Substitutions in a minibinder against an Hcp1 family effector

The target is an Hcp1 family type VI secretion system effector from Alphaproteobacteria.

Target sequence: MAIYMKYGSIDGAVTTKGFEKWIELHSLQWGVGRAIGSASRSPESREGSEPSISEVTVTKVMDVASNKLFQDAVAGNLANDVMLKMTSTTKDTVTTFLTYKLSNTGISGYSVSTGGDNPTESLSLNFTKIMITYTGLTPQTQGSPDTVGYDLTQMSKV

Starting minibinder sequence: DMFRAELRLMEMLFRLFPSDDPALRRAFRRALRAFQRALDDDDDDDDEERRLRGFQRLFRALKRVWDDSDPDAERRRHQ

Structure prediction before any mutation:
């Protein structure tokens, strides 16, 4: 299973057919949380806060994209479209099964770790909207893509 | 493990945006348990296709719940 990223117009080192010049990622993590007040004596008065969606954190090995990603972390315009695609190799074909699309994205954190064979980098991605699309394993089984989305500026589903 | 992270995410989204339809909620929980079993039965990649089918079923169940959720947005459009 491989994870590929397209960060705005920044080119990476991927040569895999269909992902040429994408950025290969080692890991991806994000989550959703909501604080729920529990001081009430009644279930009906139990209140939840607005949901909070974490930034997406990714890790990668240093590659040709690293300098431009660092420049974006220091002085970027917070307006990149970012795609994150999770793929599987099934029947000798690389197939995307899950896509995250992040809107108005900037890098809010950038760190480098050395001491192994290749330097690794960690990026935190701040965004205003996330779209999650499942595309399936094969064209014949995919049908129409299923998408869910959430806009943090409106605090609503899209 | 990426699939376990996605499982936790789908659970969290369901808890934040539940459907009022009991049948949709039950269908989501069945798909969630089936996916958990698919993850637990094989820690290796040799059953990746089974994991992906389970995930597809789970995501479709979440999509149905998601489409029925968000009553504030639905209320604004109907009022």
């Amino acid at each position: 299973m491989a994870i590929y990223m397209k960060y705005g117009s920044i080119d990476g080192a991927v040569t895999t057919k269909g992902f040429e010049k994408w950025i290969e990622l080692h890991s991806l993590q994000w989550g959703v949380g909501r604080a729920i007040g529990s001081a009430s004596r009644s279930p009906e008065s139990r209140e939840g806060s607005e949901p909070s969606i974490s930034e997406v954190t990714v890790t990668k090995v240093m590659d040709v994209a690293s300098n431009k990603l660092f420049q974006d972390a220091v002085a970027g315009n917070l307006a990149n479209d970012v795609m994150l695609k999770m793929t599987s190799t099934t029947k000798d074909t690389v197939t995307t099964f899950l896509t995250y699309k992040l809107s108005n994205t900037g890098i809010s954190g950038y760190s480098v770790s050395t001491g192994g064979d290749n330097p690794t980098e960690s990026l935190s991605l701040n965004f205003t909207k996330i779209m999650i699309t499942y595309t399936g394993l094969t064209p014949q089984t995919q049908g129409s893509p299923d998408t869910v989305g959430y806009d943090l500026t409106q605090m609503s589903k899209v | 493990d990426m699939f376990r992270a996605e499982l936790r995410l789908m659970e969290m989204l369901f808890r934040l945006f539940p459907s009022d339809d009991p049948a949709l909620r039950r269908a989501f929980r069945r798909a969630l348990r089936a996916f958990q079993r698919a993850l637990d039965d094989d820690d290796d990649d040799d059953d990746e296709e089974r994991r992906l089918r389970g995930f597809q079923r789970l995501f479709r169940a979440l999509k149905r719940v998601w489409d029925d959720s968000d009553p504030d947005a639905e209320r604004r459009r109907h009022q």

None of these binders has been made or assayed, and all structures and binding effects are predictions.

The first variant carries Q56->M in helix 3 of the binder, where the glutamine rests against target Y134. The substitution is predicted to impair binding, and the starting design remains the parent sequence. No reliable bound arrangement emerges. Methionine is similar in length to glutamine but lacks its amide, so the position may prefer a polar tip.

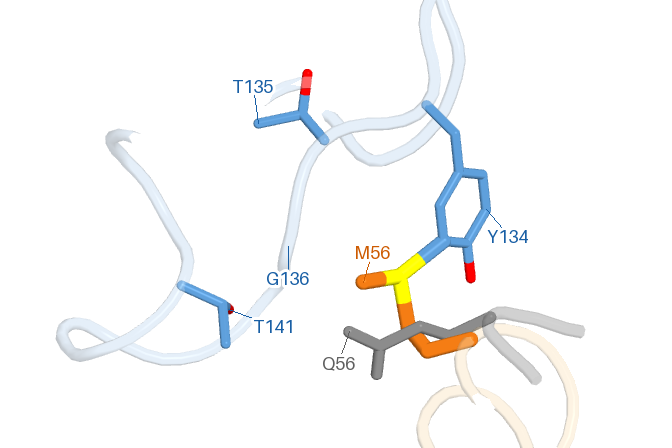
Q56->M near target Y134, T135, G136 and T141, with the old side chain in gray, the new one in orange and target residues in blue. In every panel, a dashed line is a polar contact in that particular model; the text follows the consensus of the predictions, so the two can differ.

The next variant combines E6->F in helix 1 with W66->Q in helix 3. E6 touches target L98 and hydrogen-bonds to Y100, while W66 lies against target V148, Y150 and K157. The pair comes out behind in the prediction and is dropped. The binder cannot be placed with confidence. Losing the broad tryptophan ring is a plausible cause, although the phenylalanine may contribute.

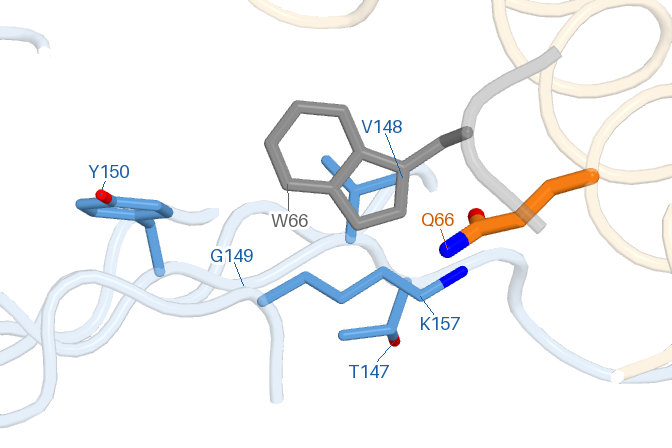
W66->Q, laid onto the parent's pose, with target V148, Y150 and K157.

F55->W and W66->L alter two aromatic residues of helix 3. F55 sits against target F97, L98 and Y134, and W66 covers the target patch around V148. Together they are predicted to be harmful, and neither is kept. With no dependable model of the complex, one can only suggest that tryptophan crowds the first site or that leucine covers too little of the second.

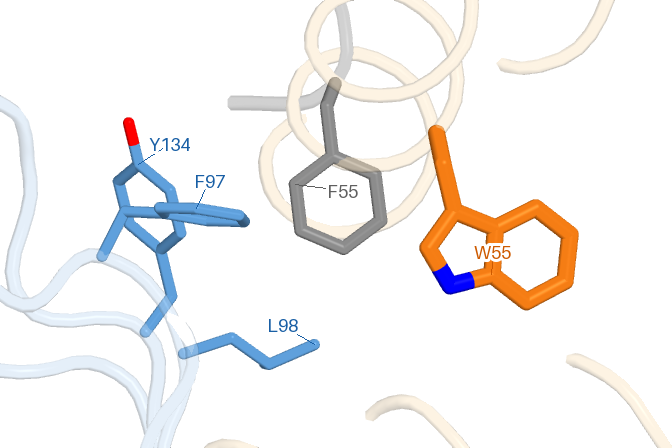
F55->W, superimposed on the parent's pose, with target F97, L98 and Y134.

In the same helix, L52->R and F59->D replace a leucine that touches target F97 and L137 and a phenylalanine that meets target I132, Y134, D146 and V148. This variant is expected to be a weaker binder and is set aside. Its placement is uncertain. Both substitutions put charge against largely nonpolar surface, and the aspartate may also be repelled by target D146.

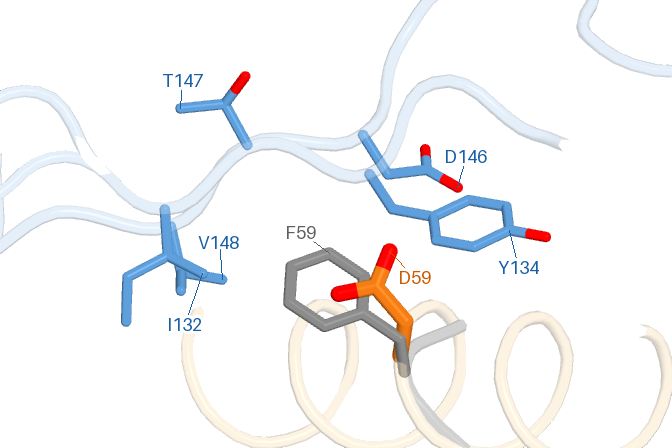
F59->D, overlaid on the parent's pose, with target I132, Y134, D146 and V148.

Another variant pairs E6->M with W66->Y, replacing the glutamate beside target L98 and Y100 and the tryptophan on target V148, Y150 and K157. It is predicted to improve binding greatly and becomes the parent sequence. M6 lies against target M86, F97 and L98, a nonpolar cluster suited to a flexible, uncharged side chain. Y66 keeps a ring against target V148 and K157 and adds hydrogen bonds to the backbone of G149 and V158. The binder also shifts, bringing its L9, L13 and L16 against target Y100, I132 and I53, respectively, while its F3 leaves target F97. Better seating of helix 1 and the new hydrogen bonds may both matter, but the credit cannot be divided between the substitutions.

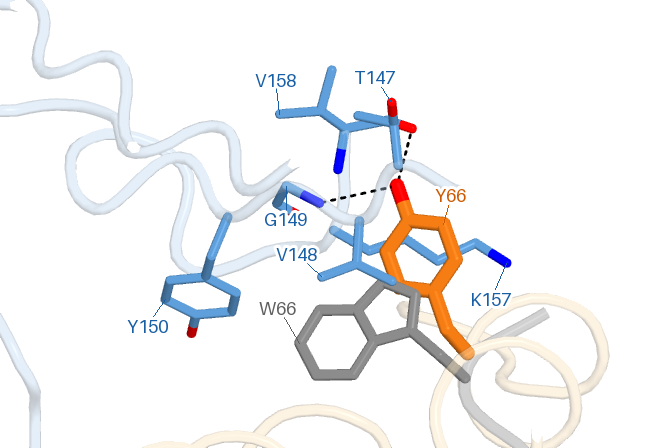
W66->Y with target V148, G149, Y150, K157 and V158.

On this new parent, F3->I and Q56->I replace the helix 1 residue touching target M1 and the helix 3 residue touching target Y134. The prediction puts the variant far behind, and it is discarded. No trustworthy complex is obtained. A nonpolar residue at position 56 may again be unsuitable, though the loss of the F3 ring could also count.

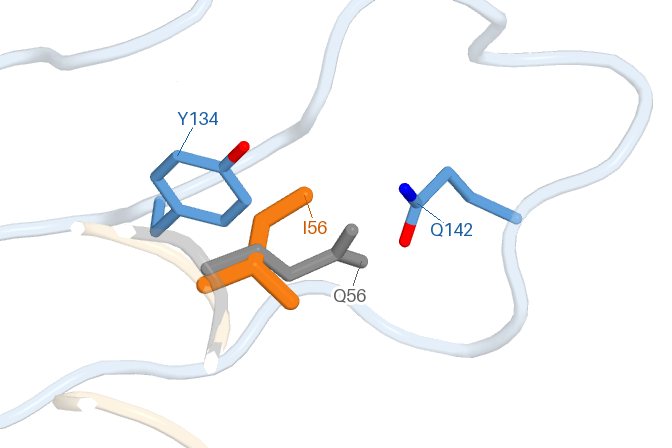
Q56->I, laid onto the parent's pose, with target Y134 and Q142.

F17->Y adds a hydroxyl to a binder loop residue that contacts target V148, Y150 and K157. It is predicted to be harmless but brings no clear gain, so the parent keeps F17. The tyrosine hydrogen-bonds to the backbone of target G149 and stays against K157, but leaves V148 and Y150. The new bond may roughly offset the lost packing.

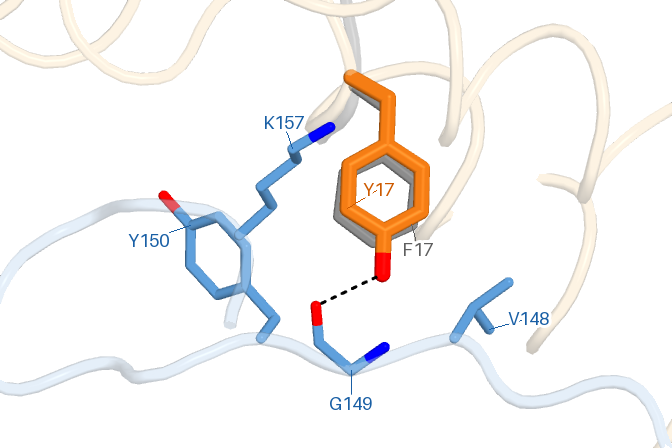
F17->Y beside target V148, G149, Y150 and K157.

R8->V and S69->E come next. R8, in helix 1, only grazes target W30, and S69, in helix 3, hydrogen-bonds through its backbone to target K157. The combination is predicted to diminish binding sharply and is not retained. Although glutamate could in principle pair with the target lysine, the variant has no well-defined position on the target, and the parent's modest contacts do not explain so large a loss.

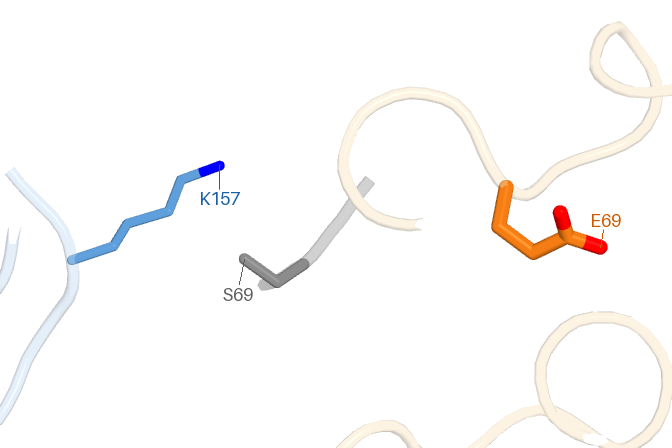
S69->E, superimposed on the parent's pose, with target K157.

K63->Q changes a helix 3 lysine that leans on target D146 and hydrogen-bonds to the backbone of T147. A weaker binder is expected, so lysine stays. The glutamine still touches target D146 but makes no bond to T147. Lysine's longer reach and its positive charge near the aspartate probably suit this site better.

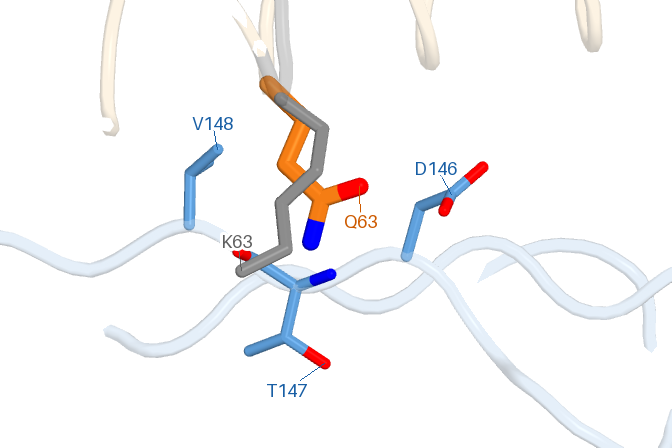
K63->Q with target D146, T147 and V148.

L16->F enlarges a helix 1 residue lying on target I53 and Y150, and the accompanying E48->L replaces a helix 3 glutamate that touches target M1 and hydrogen-bonds to S88. Predicted binding is about unchanged, and the parent sequence stands. F16 extends its contacts to target P51 and S52, while L48 gives up the bond to target S88 and reaches L137. Added nonpolar contact may balance the missing hydrogen bond, or each substitution may matter little.

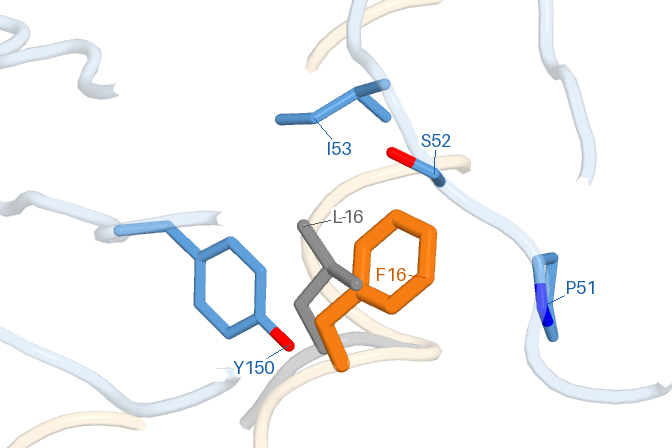
L16->F with target P51, S52, I53 and Y150.

Q56->E turns the amide resting on target Y134 into a carboxylate. This substitution is predicted to be helpful and enters the parent sequence. E56 touches the same tyrosine, and a few contacts elsewhere disappear, including that of binder M6 with target M86, so the contacts do not account for the gain. Taken with the methionine and isoleucine variants, the result suggests that this position favors a polar side chain, particularly an acidic one.

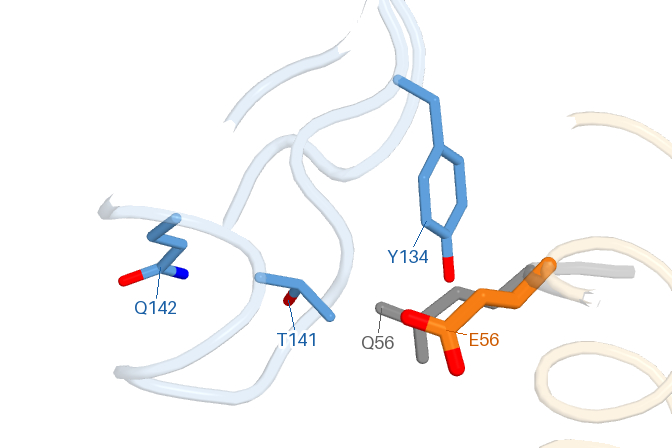
Q56->E near target Y134, T141 and Q142.

A5->V and F59->H replace the helix 1 alanine against target L28 and the helix 3 ring that spans target I132, Y134, D146 and V148. The variant comes out far behind in the prediction and goes no further. H59 retains only target Y134, and V5 now meets target M1 and F97. The whole binder moves, pulling its M2 away from target M1, I3 and M86. The smaller, more polar histidine may fill its site poorly, or the branched valine may displace helix 1.

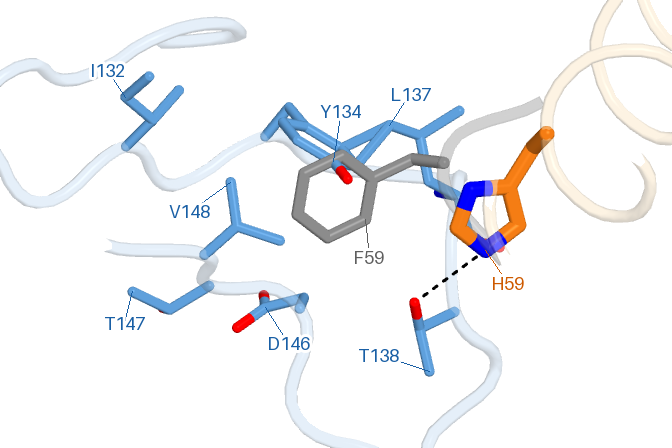
F59->H with target I132, Y134, D146 and V148.

A5->S changes the same alanine beside target L28, this time with L52->I at the leucine touching target F97 and L137. The pair is predicted to boost binding, and both substitutions join the parent sequence. S5 hydrogen-bonds to the backbone of target L28, and I52 adds target Y134 to the leucine's contacts. Nearby, binder E48 gains a hydrogen bond to the backbone of target M1, and binder E49 reaches target L137. These small changes in shape seem to refine the existing fit, although neither is examined alone.

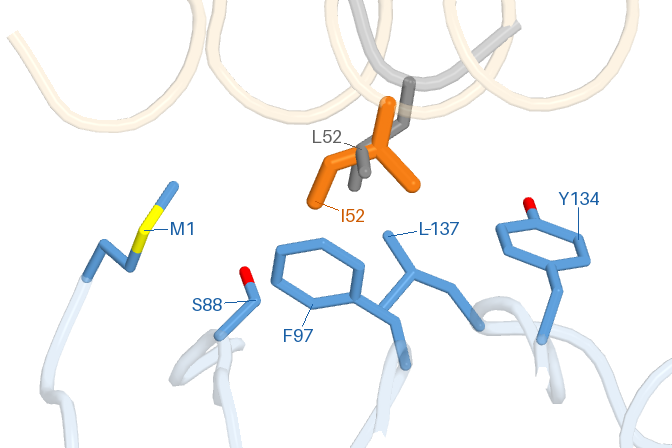
L52->I among target F97, Y134 and L137.

E11->R reverses the charge of a helix 1 residue with no lasting target contact, while R60->K changes a helix 3 residue that just brushes target T141 and D146. The prediction is about level with the parent, and neither is adopted. R11 remains unengaged, whereas K60 forms a salt bridge with target D146. Such a pair may yield little at the rim of an interface, where water competes for both charges.

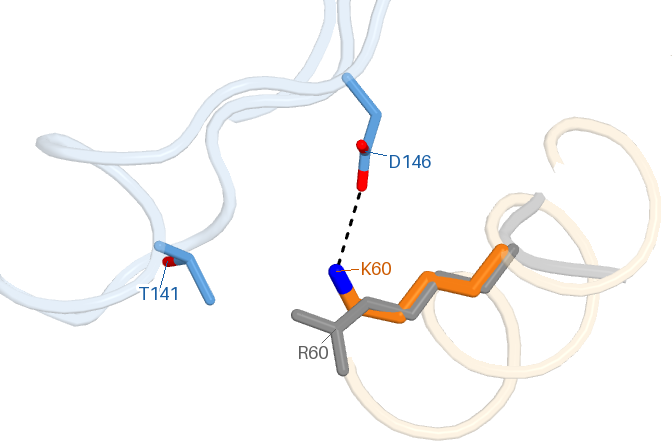
R60->K beside target T141 and D146.

F3->D and F59->Y replace the binder phenylalanines on target M1 and on the target patch of I132, Y134, D146 and V148. The variant is expected to be a much weaker binder and is rejected. D3 hardly reaches target M1. Y59 hydrogen-bonds to the backbone of target I132, D146 and V148, but its packing against I132 is gone, as is the bond from binder K63 to target T147. Burying a hydroxyl may cost more than its bonds return, and the aspartate may share responsibility by removing nonpolar contact.

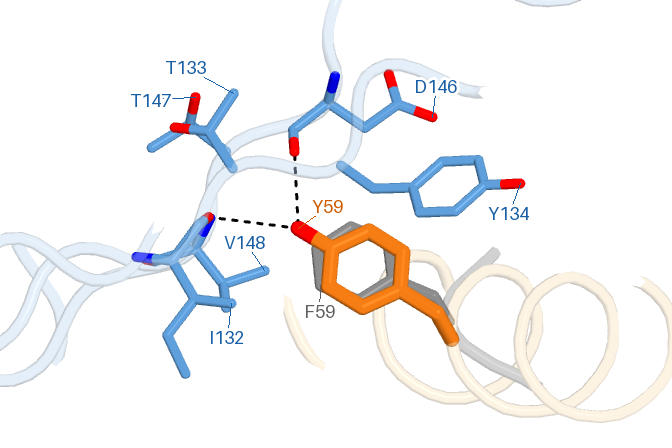
F59->Y with target I132, Y134, D146, T147 and V148.

Y66->R replaces the helix 3 tyrosine that lies on target V148, G149 and K157 and bonds to the backbone of G149 and V158. It is predicted to impair binding severely, and tyrosine is retained. R66 only skims target V148 and G149. The binder shifts, with its M2 losing target I3 and M86 and its F3 losing target M1. This single substitution suggests that an aromatic ring here helps hold the whole binder in place, in keeping with the glutamine and leucine variants.

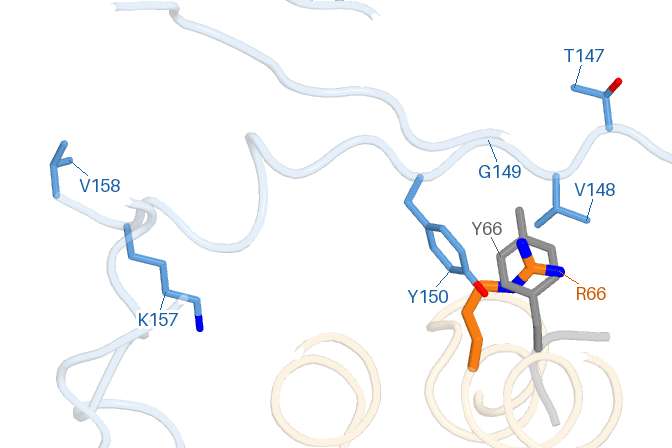
Y66->R with target V148, G149, K157 and V158.

The best design overall carries A5->S, E6->M, L52->I, Q56->E and W66->Y. It comes out far ahead of the starting design in the prediction, and its interface is modelled with confidence.

Final sequence: DMFRSMLRLMEMLFRLFPSDDPALRRAFRRALRAFQRALDDDDDDDDEERRIRGFERLFRALKRVYDDSDPDAERRRHQ

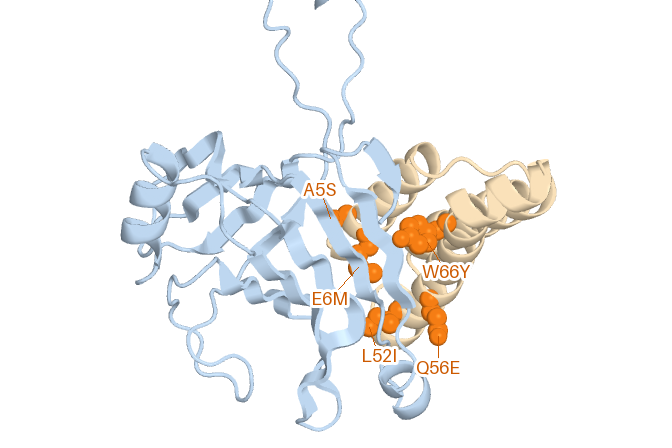
The whole final complex, with the target in pale blue, the binder in pale orange and the side chains that differ from the start as orange spheres.

Against this target, the predictions favor a largely nonpolar face on two helices, supported by hydrogen bonds to the target's backbone. In helix 1, binder M2, M6, L9, M12, L13 and L16 supply nonpolar side chains for a surface that includes target I3, W30, I53, F97, L98 and I132, and the small S5 bonds to target L28. In helix 3, the favored residues are an aliphatic I52 and the phenylalanines F55 and F59 around target Y134, an acidic E56 beside them, and K63 reaching the backbone of target T147. Binder Y66 provides both a ring for target V148 and K157 and a hydroxyl for the neighboring backbone.

Single substitutions argue against methionine at binder position 56, glutamine at 63 and arginine at 66. Paired substitutions caution, less directly, against a charged or more polar residue at 59, charge at 52, extra bulk at 5 or 55, the loss of F3, and changing R8 and S69 together. An added hydrogen bond or salt bridge does not reliably improve predicted binding, especially when nonpolar packing is given up to make it.